Scientist: The target is a probable nicotinate-nucleotide adenylyltransferase from an Omnitrophica bacterium.

Target sequence: MKRIGILGGTFNPIHIGHLMIAQAVLEKFNLDKVVFVPACLPPHKSGRGLIAAEHRLRMVRLAVRGNRHLEVSSFEIAKGGKSYSVDTVRYFRRRYPGTKLFFIIGSDHIVKLHTWRDIREVVKMASFVAVYRPGFKTIRSKIRVKSMIIPGVHTSSSDIRRRLVAGKTVKHLIPENVLRYIRKHKLYRLNKT

Starting minibinder: SRLEELRRKIAKASRRVFRIFEKADRAEDRKRLRKLLKEARKAYKKLQKLEREYERAAEEAAN

In silico complex, binder last:
């Protein structure tokens, strides 16, 4: 039975922390692949400061290029609107019948996981995997969640955006081909009137 | 039967959706990608419409 991880995120931009999570989950749960699923519009965000979904999709594709165990799906972007996990899991369930699906989340989502749209249906279709930073205690949830700790580089897309605006280096925080893409398309710059 | 016809249409629509998404996931040209994303969205909406229709028909048959 093929084993597939689903790693959702805004990826604004994708960074080395995302790639580290994917690799760790591949190994821990013996997955055949991890599919990155960029959000069109995250359900909890207004979209302010969010670059176009096509750019985010292309940057993720660049970041995973050359790794046969990492793939990208345009599903949430093509579907449009706010991205809900139930829609994504249903799509993957239908797309990959007879596979075991692992839905990968950061530990910060566990407290409110029970409030996710159609969560009872989602847990029947996929196993949740919560990723913790070292030193964080596991969080109890009414929803069954597999846990793992990943040695962490504390990298966030917000920090990367702030550094790019300030003209600071992001060399070791994102893949080089993603940085070249950001510069070519003048992303994450201050708007000029 | 109505349910069988809808099930067959859903299977066909699903295959079309997956085919378009696979092309979009591999498209390297930005203009081609944008076109494929529009096609994928349209195909997915049609699939969702068929699935809603099936759910209604199945519920009516159960009554």
């Amino acid at each position: 039975m093929k084993r597939i991880g689903i790693l959702g995120g805004t990826f604004n931009p994708i960074h080395i922390g995302h790639l580290m999570i994917a690799q760790a989950v591949l190994e821990k749960f013996n997955l055949d692949k991890v599919v990155f699923v960029p959000a069109c519009l995250p359900p909890h965000k207004s979209g302010r400061g969010l670059i176009a979904a096509e750019h985010r999709l292309r940057m993720v594709r660049l970041a995973v290029r050359g790794n046969r165990h990492l793939e990208v799906s345009s599903f949430e972007i093509a579907k449009g609107g706010k991205s809900y996990s139930v829609d994504t899991v249903r799509y993957f369930r239908r797309r990959y019948p007879g596979t075991k699906l692992f839905f990968i989340i950061g530990s910060d989502h566990i407290v409110k996981l029970h409030t996710w749209r159609d969560i009872r249906e989602v847990v029947k279709m996929a196993s949740f995997v919560a990723v913790y930073r070292p030193g964080f205690k596991t969080i109890r949830s009414k929803i069954r969640v597999k846990s793992m700790i990943i040695p962490g580089v504390h990298t966030s897309s917000s920090d990367i955006r702030r550094r790019l605006v300030a003209g600071k280096t992001v060399k070791h925080l994102i893949p080089e081909n993603v940085l070249r893409y950001i510069r070519k398309h003048k992303l994450y710059r201050l708007n000029k009137t | 039967s109505r349910l069988e016809e809808l099930r067959r249409k859903i299977a066909k629509a699903s295959r079309r959706v997956f085919r378009i998404f696979e092309k979009a996931d591999r498209a390297e040209d930005r203009k081609r990608l944008r076109k494929l994303l529009k096609e994928a969205r349209k195909a997915y909406k049609k699939l969702q419409k068929l699935e809603r229709e099936y759910e209604r028909a199945a519920e009516e048959a159960a009554n």

The structures and binding outcomes here are computational estimates and have not been measured.

In the first round, binder Phe21, in helix 1, goes to Glu. Would that improve on the starting design?

Colleague: No, it's predicted to be a lateral change. Neither version has a reliably placed interface, so contacts can't explain it. The start remains our template, the design each substitution builds on.

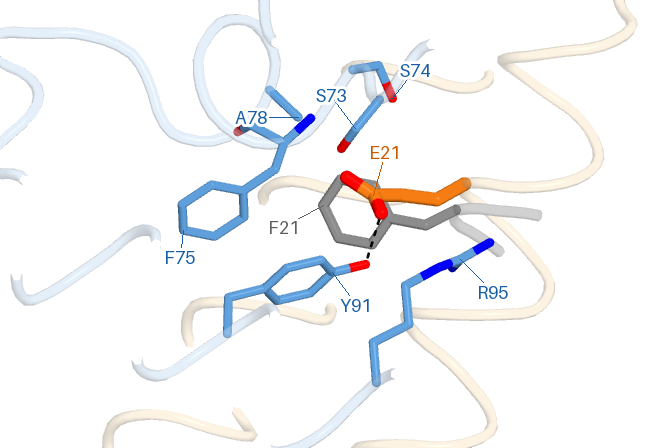
Phe21 to Glu near target Phe75, Ala78 and Tyr91, with the old side chain gray, the new one orange and target residues blue. Each close-up shows one of several predicted models, with close polar atoms joined by dashes; the discussion ignores those that don't recur across predictions.

Scientist: Do binder Phe18 to Tyr and, in helix 2, Ala40 to Ile give better affinity?

Colleague: No, predicted affinity is poorer. Placement is still uncertain, leaving the cause unclear.

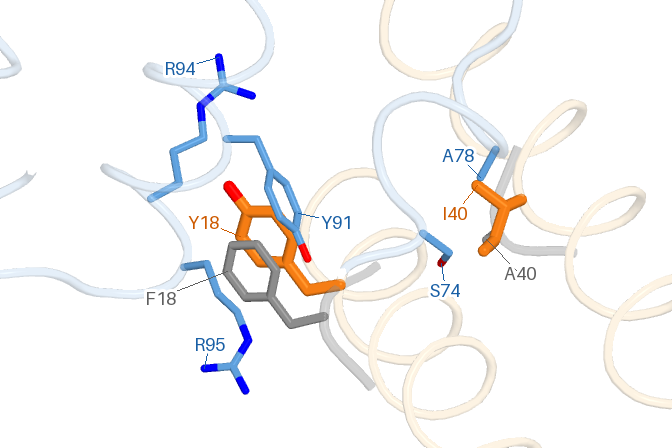
Phe18 to Tyr and Ala40 to Ile near target Ala78, Tyr91 and Arg94.

Scientist: Which way does binding move with binder Val17 to Ala and Leu37 to Met, one in each helix?

Colleague: Upward, in the prediction, and this becomes the template. The binder now has a defined position, with Met37 against target Ile77 and Ala78, while Ala17 makes no consistent target contact. Flexible methionine may suit that nonpolar patch, but either substitution could be responsible.

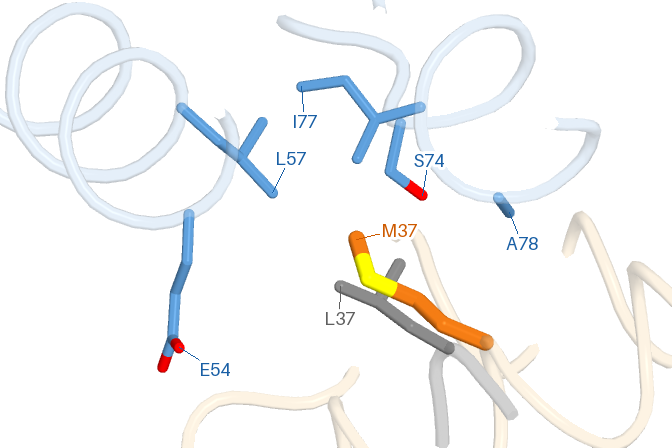
Leu37 to Met near target Ile77 and Ala78.

Scientist: Binder Arg41, in helix 2, grazes target Ile77, Ala78, Lys79 and Gly80. Does Arg41 to Lys strengthen or weaken the complex?

Colleague: It weakens the modelled complex, and placement becomes uncertain. Lysine keeps the charge, so arginine's reach or hydrogen-bonding head probably matters.

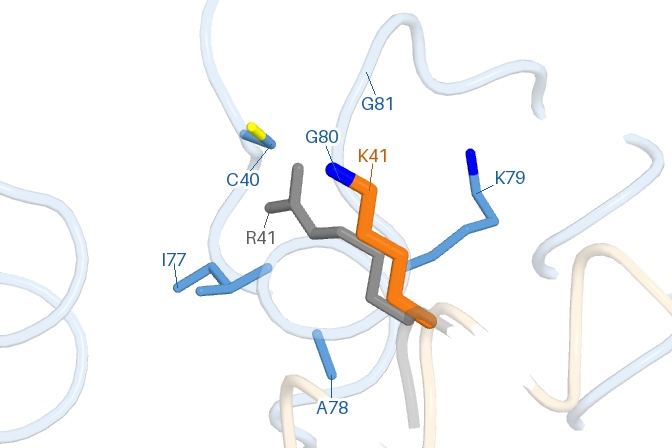
Arg41 to Lys near target Ala78, Lys79 and Gly80.

Scientist: Binder Ser14 hydrogen-bonds to target Arg94. Binder Arg30 forms a salt bridge with target Glu54 and lies against the like-charged Arg58. What's the effect of Ser14 to Val with Arg30 to Gln?

Colleague: Strongly negative, as computed, with no settled docking. Valine cannot make the side-chain hydrogen bond and glutamine cannot make the salt bridge; either loss might matter.

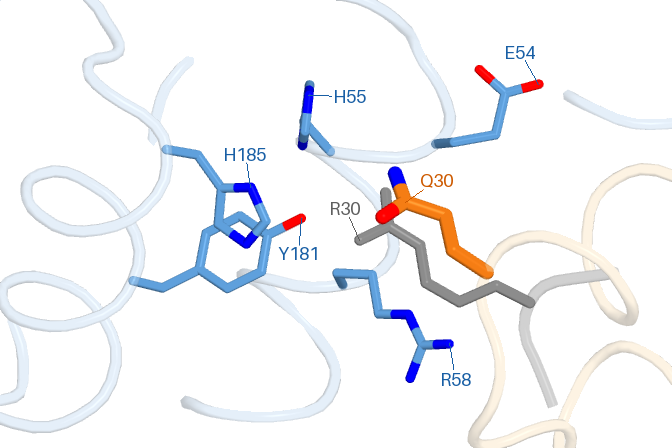
Arg30 to Gln near target Glu54 and Arg58.

Scientist: Binder Met37 rests on target Ile77 and Ala78. Would Met37 to Ser be an improvement?

Colleague: No, a predicted setback, and the fit becomes unreliable. Serine is probably too short and polar to cover that patch.

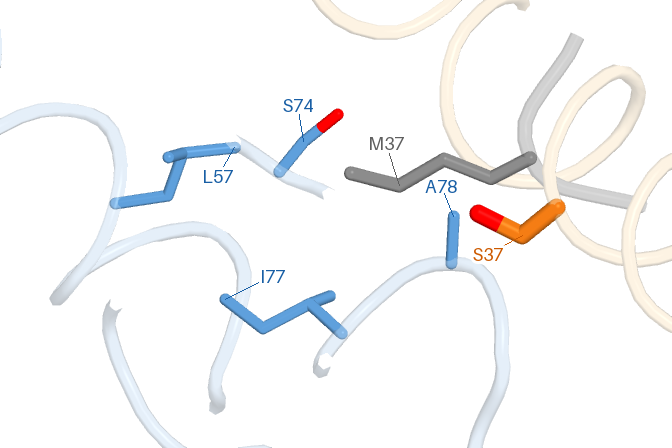
Met37 to Ser near target Ile77 and Ala78.

Scientist: Binder Phe18 lies against target Tyr91 and Arg94, and binder Ala40 just reaches target Ala78. Do Phe18 to Ser and Ala40 to Leu raise affinity?

Colleague: No, expected affinity is much poorer, with no clear binding position. Serine may give up nonpolar contact, or leucine may crowd the interface.

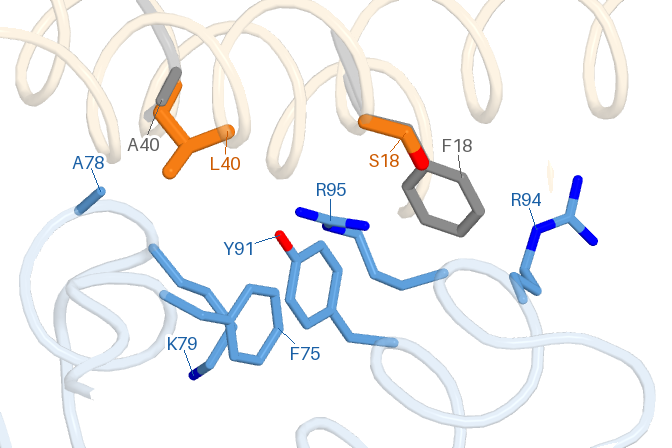
Phe18 to Ser and Ala40 to Leu, overlaid on the template's pose, near target Ala78, Tyr91 and Arg94.

Scientist: Binder Ser14 has its bond to target Arg94, and Leu33, in binder helix 2, brushes target Leu57 and Arg61. Where do Ser14 to Asn and Leu33 to Val take binding?

Colleague: Sharply downward, by prediction, and the docking is unresolved. Asparagine may misplace the hydrogen bond, or valine, shorter and less suited to helices, may be to blame.

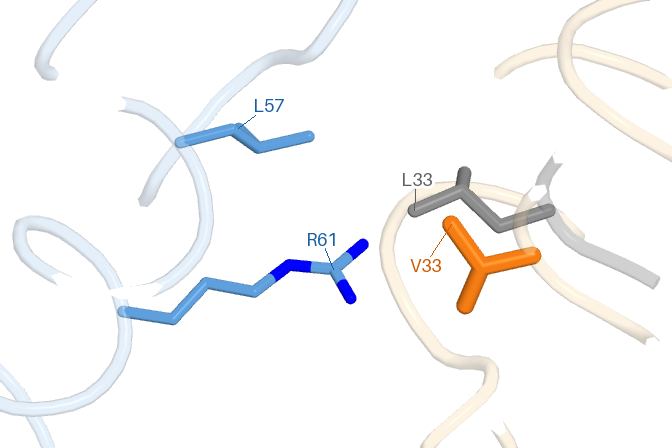
Leu33 to Val near target Leu57 and Arg61.

Scientist: Binder Asp25, in helix 1, hydrogen-bonds to target Ser73 and Ser74, including the Ser74 backbone. Does Asp25 to Glu, with Phe18 to Tyr beside target Tyr91 and Arg94, strengthen the complex?

Colleague: It greatly weakens the computed complex, leaving no dependable placement. Glutamate may overshoot the serines, though Tyr18 has now featured in two setbacks and could also contribute.

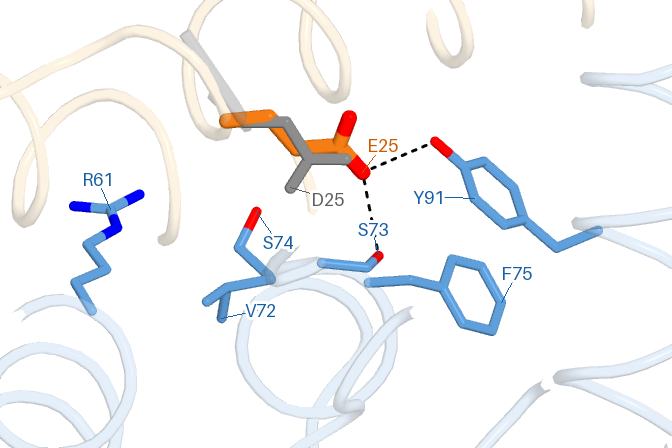
Asp25 to Glu near target Ser73 and Ser74.

Scientist: What's the effect of binder Ala40 to Trp alone, where alanine only skims target Ala78?

Colleague: Very negative in the model, which can't settle the binder. Room is probably limited, consistent with the Ile and Leu variants here, although those carried other substitutions.

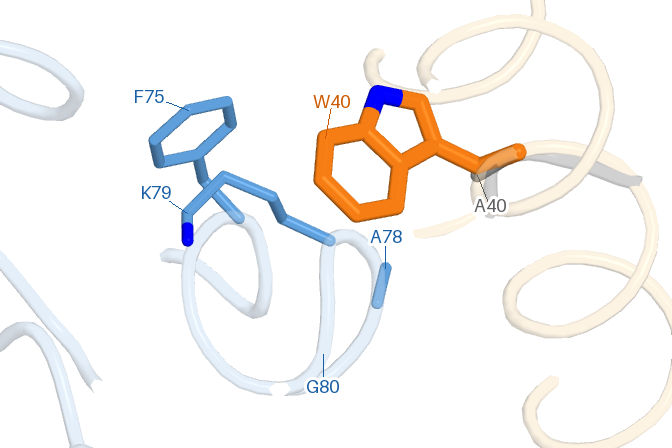
Ala40 to Trp, overlaid on the template's pose, near target Phe75, Ala78 and Lys79.

Scientist: Would binder Leu33 to Tyr improve things, given leucine's light contact with target Leu57 and Arg61?

Colleague: No, a large predicted setback, with the interface undefined. Considering the valine variant too, I infer that this spot prefers leucine's size and shape.

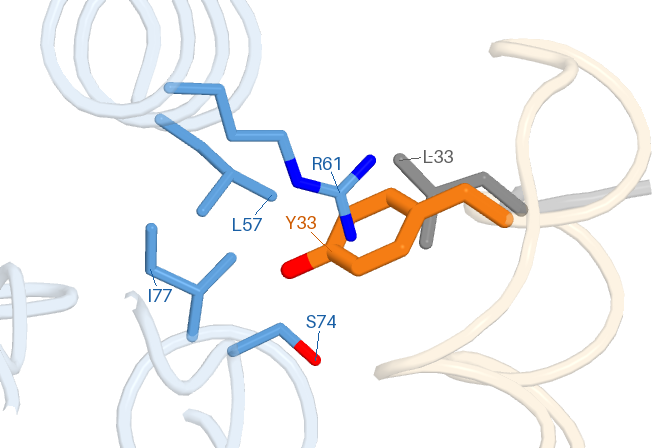
Leu33 to Tyr, overlaid on the template's pose, near target Leu57 and Arg61.

Scientist: Does binder Phe18 to Met, at the contact with target Tyr91 and Arg94, give better affinity?

Colleague: Yes, far better predicted affinity, and it's the new template. Met18 keeps both partners and adds target Arg95. Binder Arg41 now presses on target Ala78 and Lys79 and hydrogen-bonds to the Lys79 backbone. Meanwhile the binder loses Phe21's contact with target Lys79, Met37's with Ile77, and Asp25's hydrogen bond to Ser73. An aliphatic chain may fit the tyrosine ring and arginine stems better than a rigid ring does.

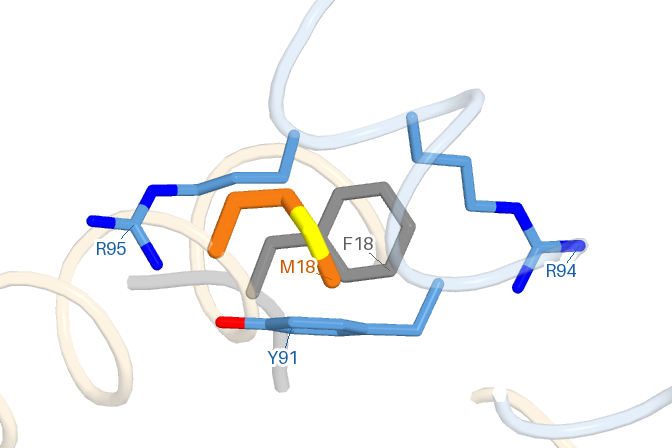
Phe18 to Met near target Tyr91, Arg94 and Arg95.

Scientist: With binder Arg41 holding target Ala78 and Lys79 that way, which direction does Arg41 to Leu send binding?

Colleague: Steeply downward, as modelled, and placement turns uncertain. Leucine's side chain cannot bond to the target backbone. Since lysine also fared worse, arginine's long, polar head seems important.

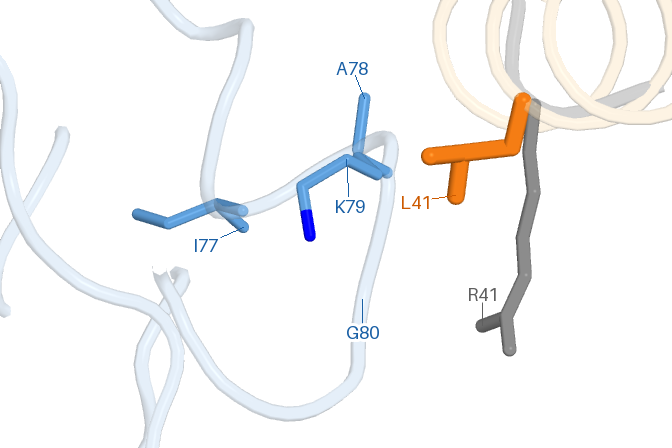
Arg41 to Leu, overlaid on the template's pose, near target Ala78 and Lys79.

Scientist: Binder Phe21 nestles against target Phe75, Ala78 and Tyr91. Does Phe21 to Glu, with Arg41 to Ala at the target Lys79 contact, strengthen or weaken the complex?

Colleague: It's predicted to weaken it greatly, with no trustworthy docking. A charge probably suits that nonpolar patch poorly, but losing Arg41 could suffice. Glu21 may have been neutral earlier because there was no defined interface to lose.

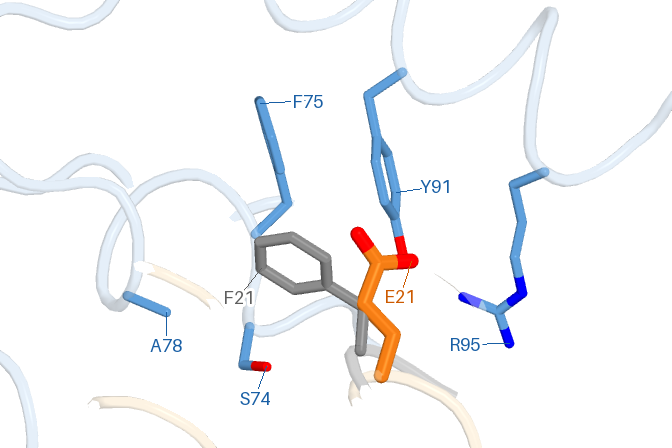
Phe21 to Glu, overlaid on the template's pose, near target Phe75, Ala78 and Tyr91.

Scientist: In binder helix 2, Arg34 forms a salt bridge with target Glu54, and Tyr44 leans on target Phe75 and Lys79. What's the effect of Arg34 to Lys with Tyr44 to Met?

Colleague: Strongly negative, by calculation, and the binder's position is unclear. The shorter lysine or the missing aromatic ring might explain it.

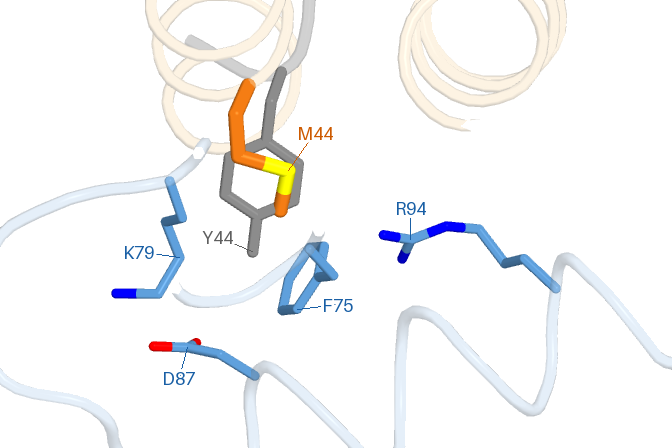
Tyr44 to Met near target Phe75 and Lys79.

Scientist: Would binder Tyr44 to Glu, beside target Phe75 and Lys79, be an improvement with Leu47 to Ile? That leucine faintly contacts target Arg94.

Colleague: No, a major predicted setback, again without firm placement. Both Tyr44 replacements remove a ring from target Phe75, which suggests it matters, but neither comes alone.

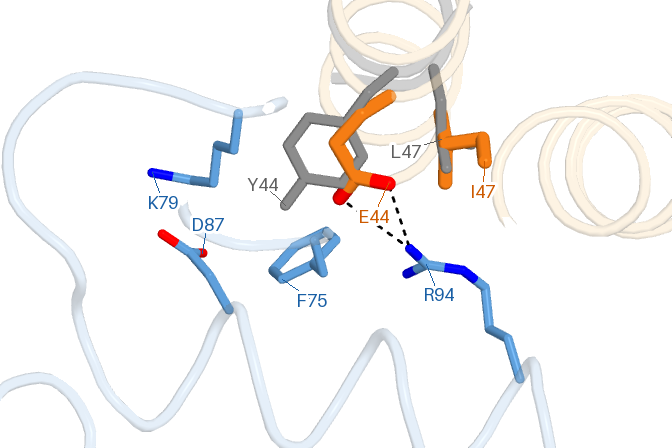
Tyr44 to Glu and Leu47 to Ile near target Phe75, Lys79 and Arg94.

Scientist: Binder Phe21 covers target Phe75, Ala78 and Tyr91, and binder Arg30 now rests on target Glu54. Do Phe21 to Met and Arg30 to Gln give better affinity?

Colleague: No, predicted affinity is far poorer. Met21 keeps those partners and adds target Ser74, Gln30 only grazes target Arg58, and binder Met37 regains target Ile77. However, binder Arg41 lets go of target Lys79, and binder Glu51 loses its salt bridge with target Arg94. Those losses may explain the drop, though either substitution could cause them.

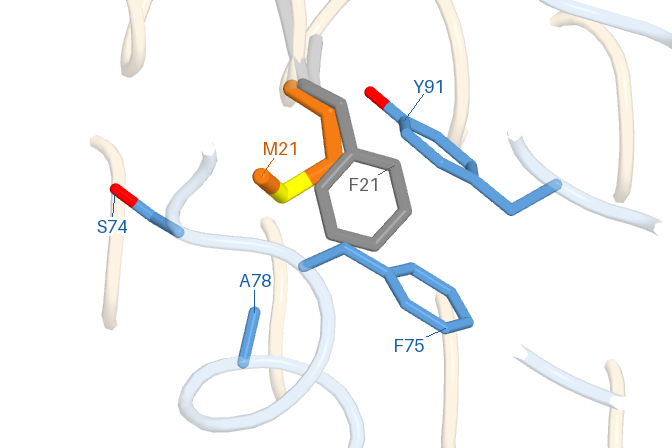
Phe21 to Met near target Ser74, Phe75, Ala78 and Tyr91.

Scientist: Binder Met18 contacts target Tyr91, Arg94 and Arg95, with Arg30 still on target Glu54. Which way does binding go with Met18 to Ile and Arg30 to Ser?

Colleague: Upward, in the prediction, so both are kept. Ile18 holds the same partners, and Ser30 hydrogen-bonds to target Arg58. Binder Leu33 gains contact with target Glu54, while binder Arg41 loses target Ala78. Serine may help by offering Arg58 a short, uncharged partner, but isoleucine could deserve the credit.

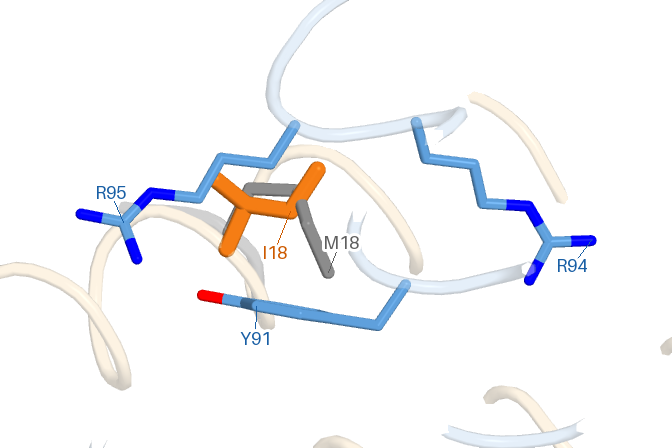
Met18 to Ile near target Tyr91, Arg94 and Arg95.

Scientist: Which design is best overall, and what does this target want?

Colleague: That last one, carrying Ala17, Ile18, Ser30 and Met37. It is predicted to bind far better than the start, with a well-defined interface.

Final sequence: SRLEELRRKIAKASRRAIRIFEKADRAEDSKRLRKLMKEARKAYKKLQKLEREYERAAEEAAN

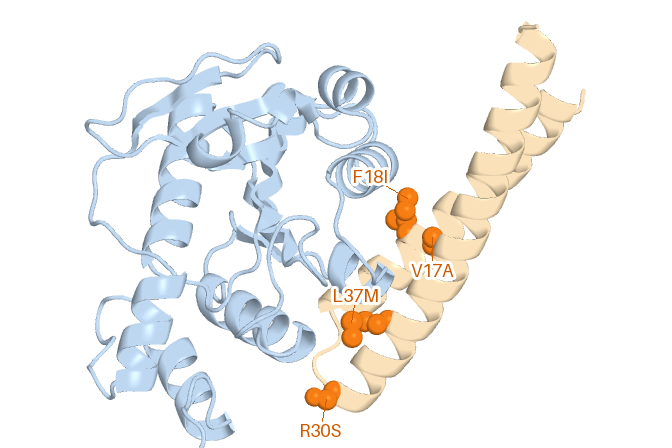
The final complex, with the target pale blue, the binder pale orange and side chains that differ from the start as orange spheres.

Colleague: The predictions favor a nonpolar core: aliphatic Met or Ile at binder position 18 against target Tyr91, Arg94 and Arg95, Met37 on target Ala78, and Leu33 beside target Leu57. They also seem to favor aromatic rings at binder 21 and 44 around target Phe75, though that evidence comes from paired substitutions.

Around the core, they favor binder Arg41 bonding to the target Lys79 backbone. The best model also pairs binder Asp25 with target Ser74 and Arg95, Ser30 with Arg58, Arg34 with Glu54, Glu22 with Arg95, and Glu51 with Arg94, while the binder backbone around the turn between its helices bonds to target Arg58 and Arg61.

The predictions argue against bulk at binder 40, tyrosine at 33, serine at 37, and replacing Arg41, even with lysine.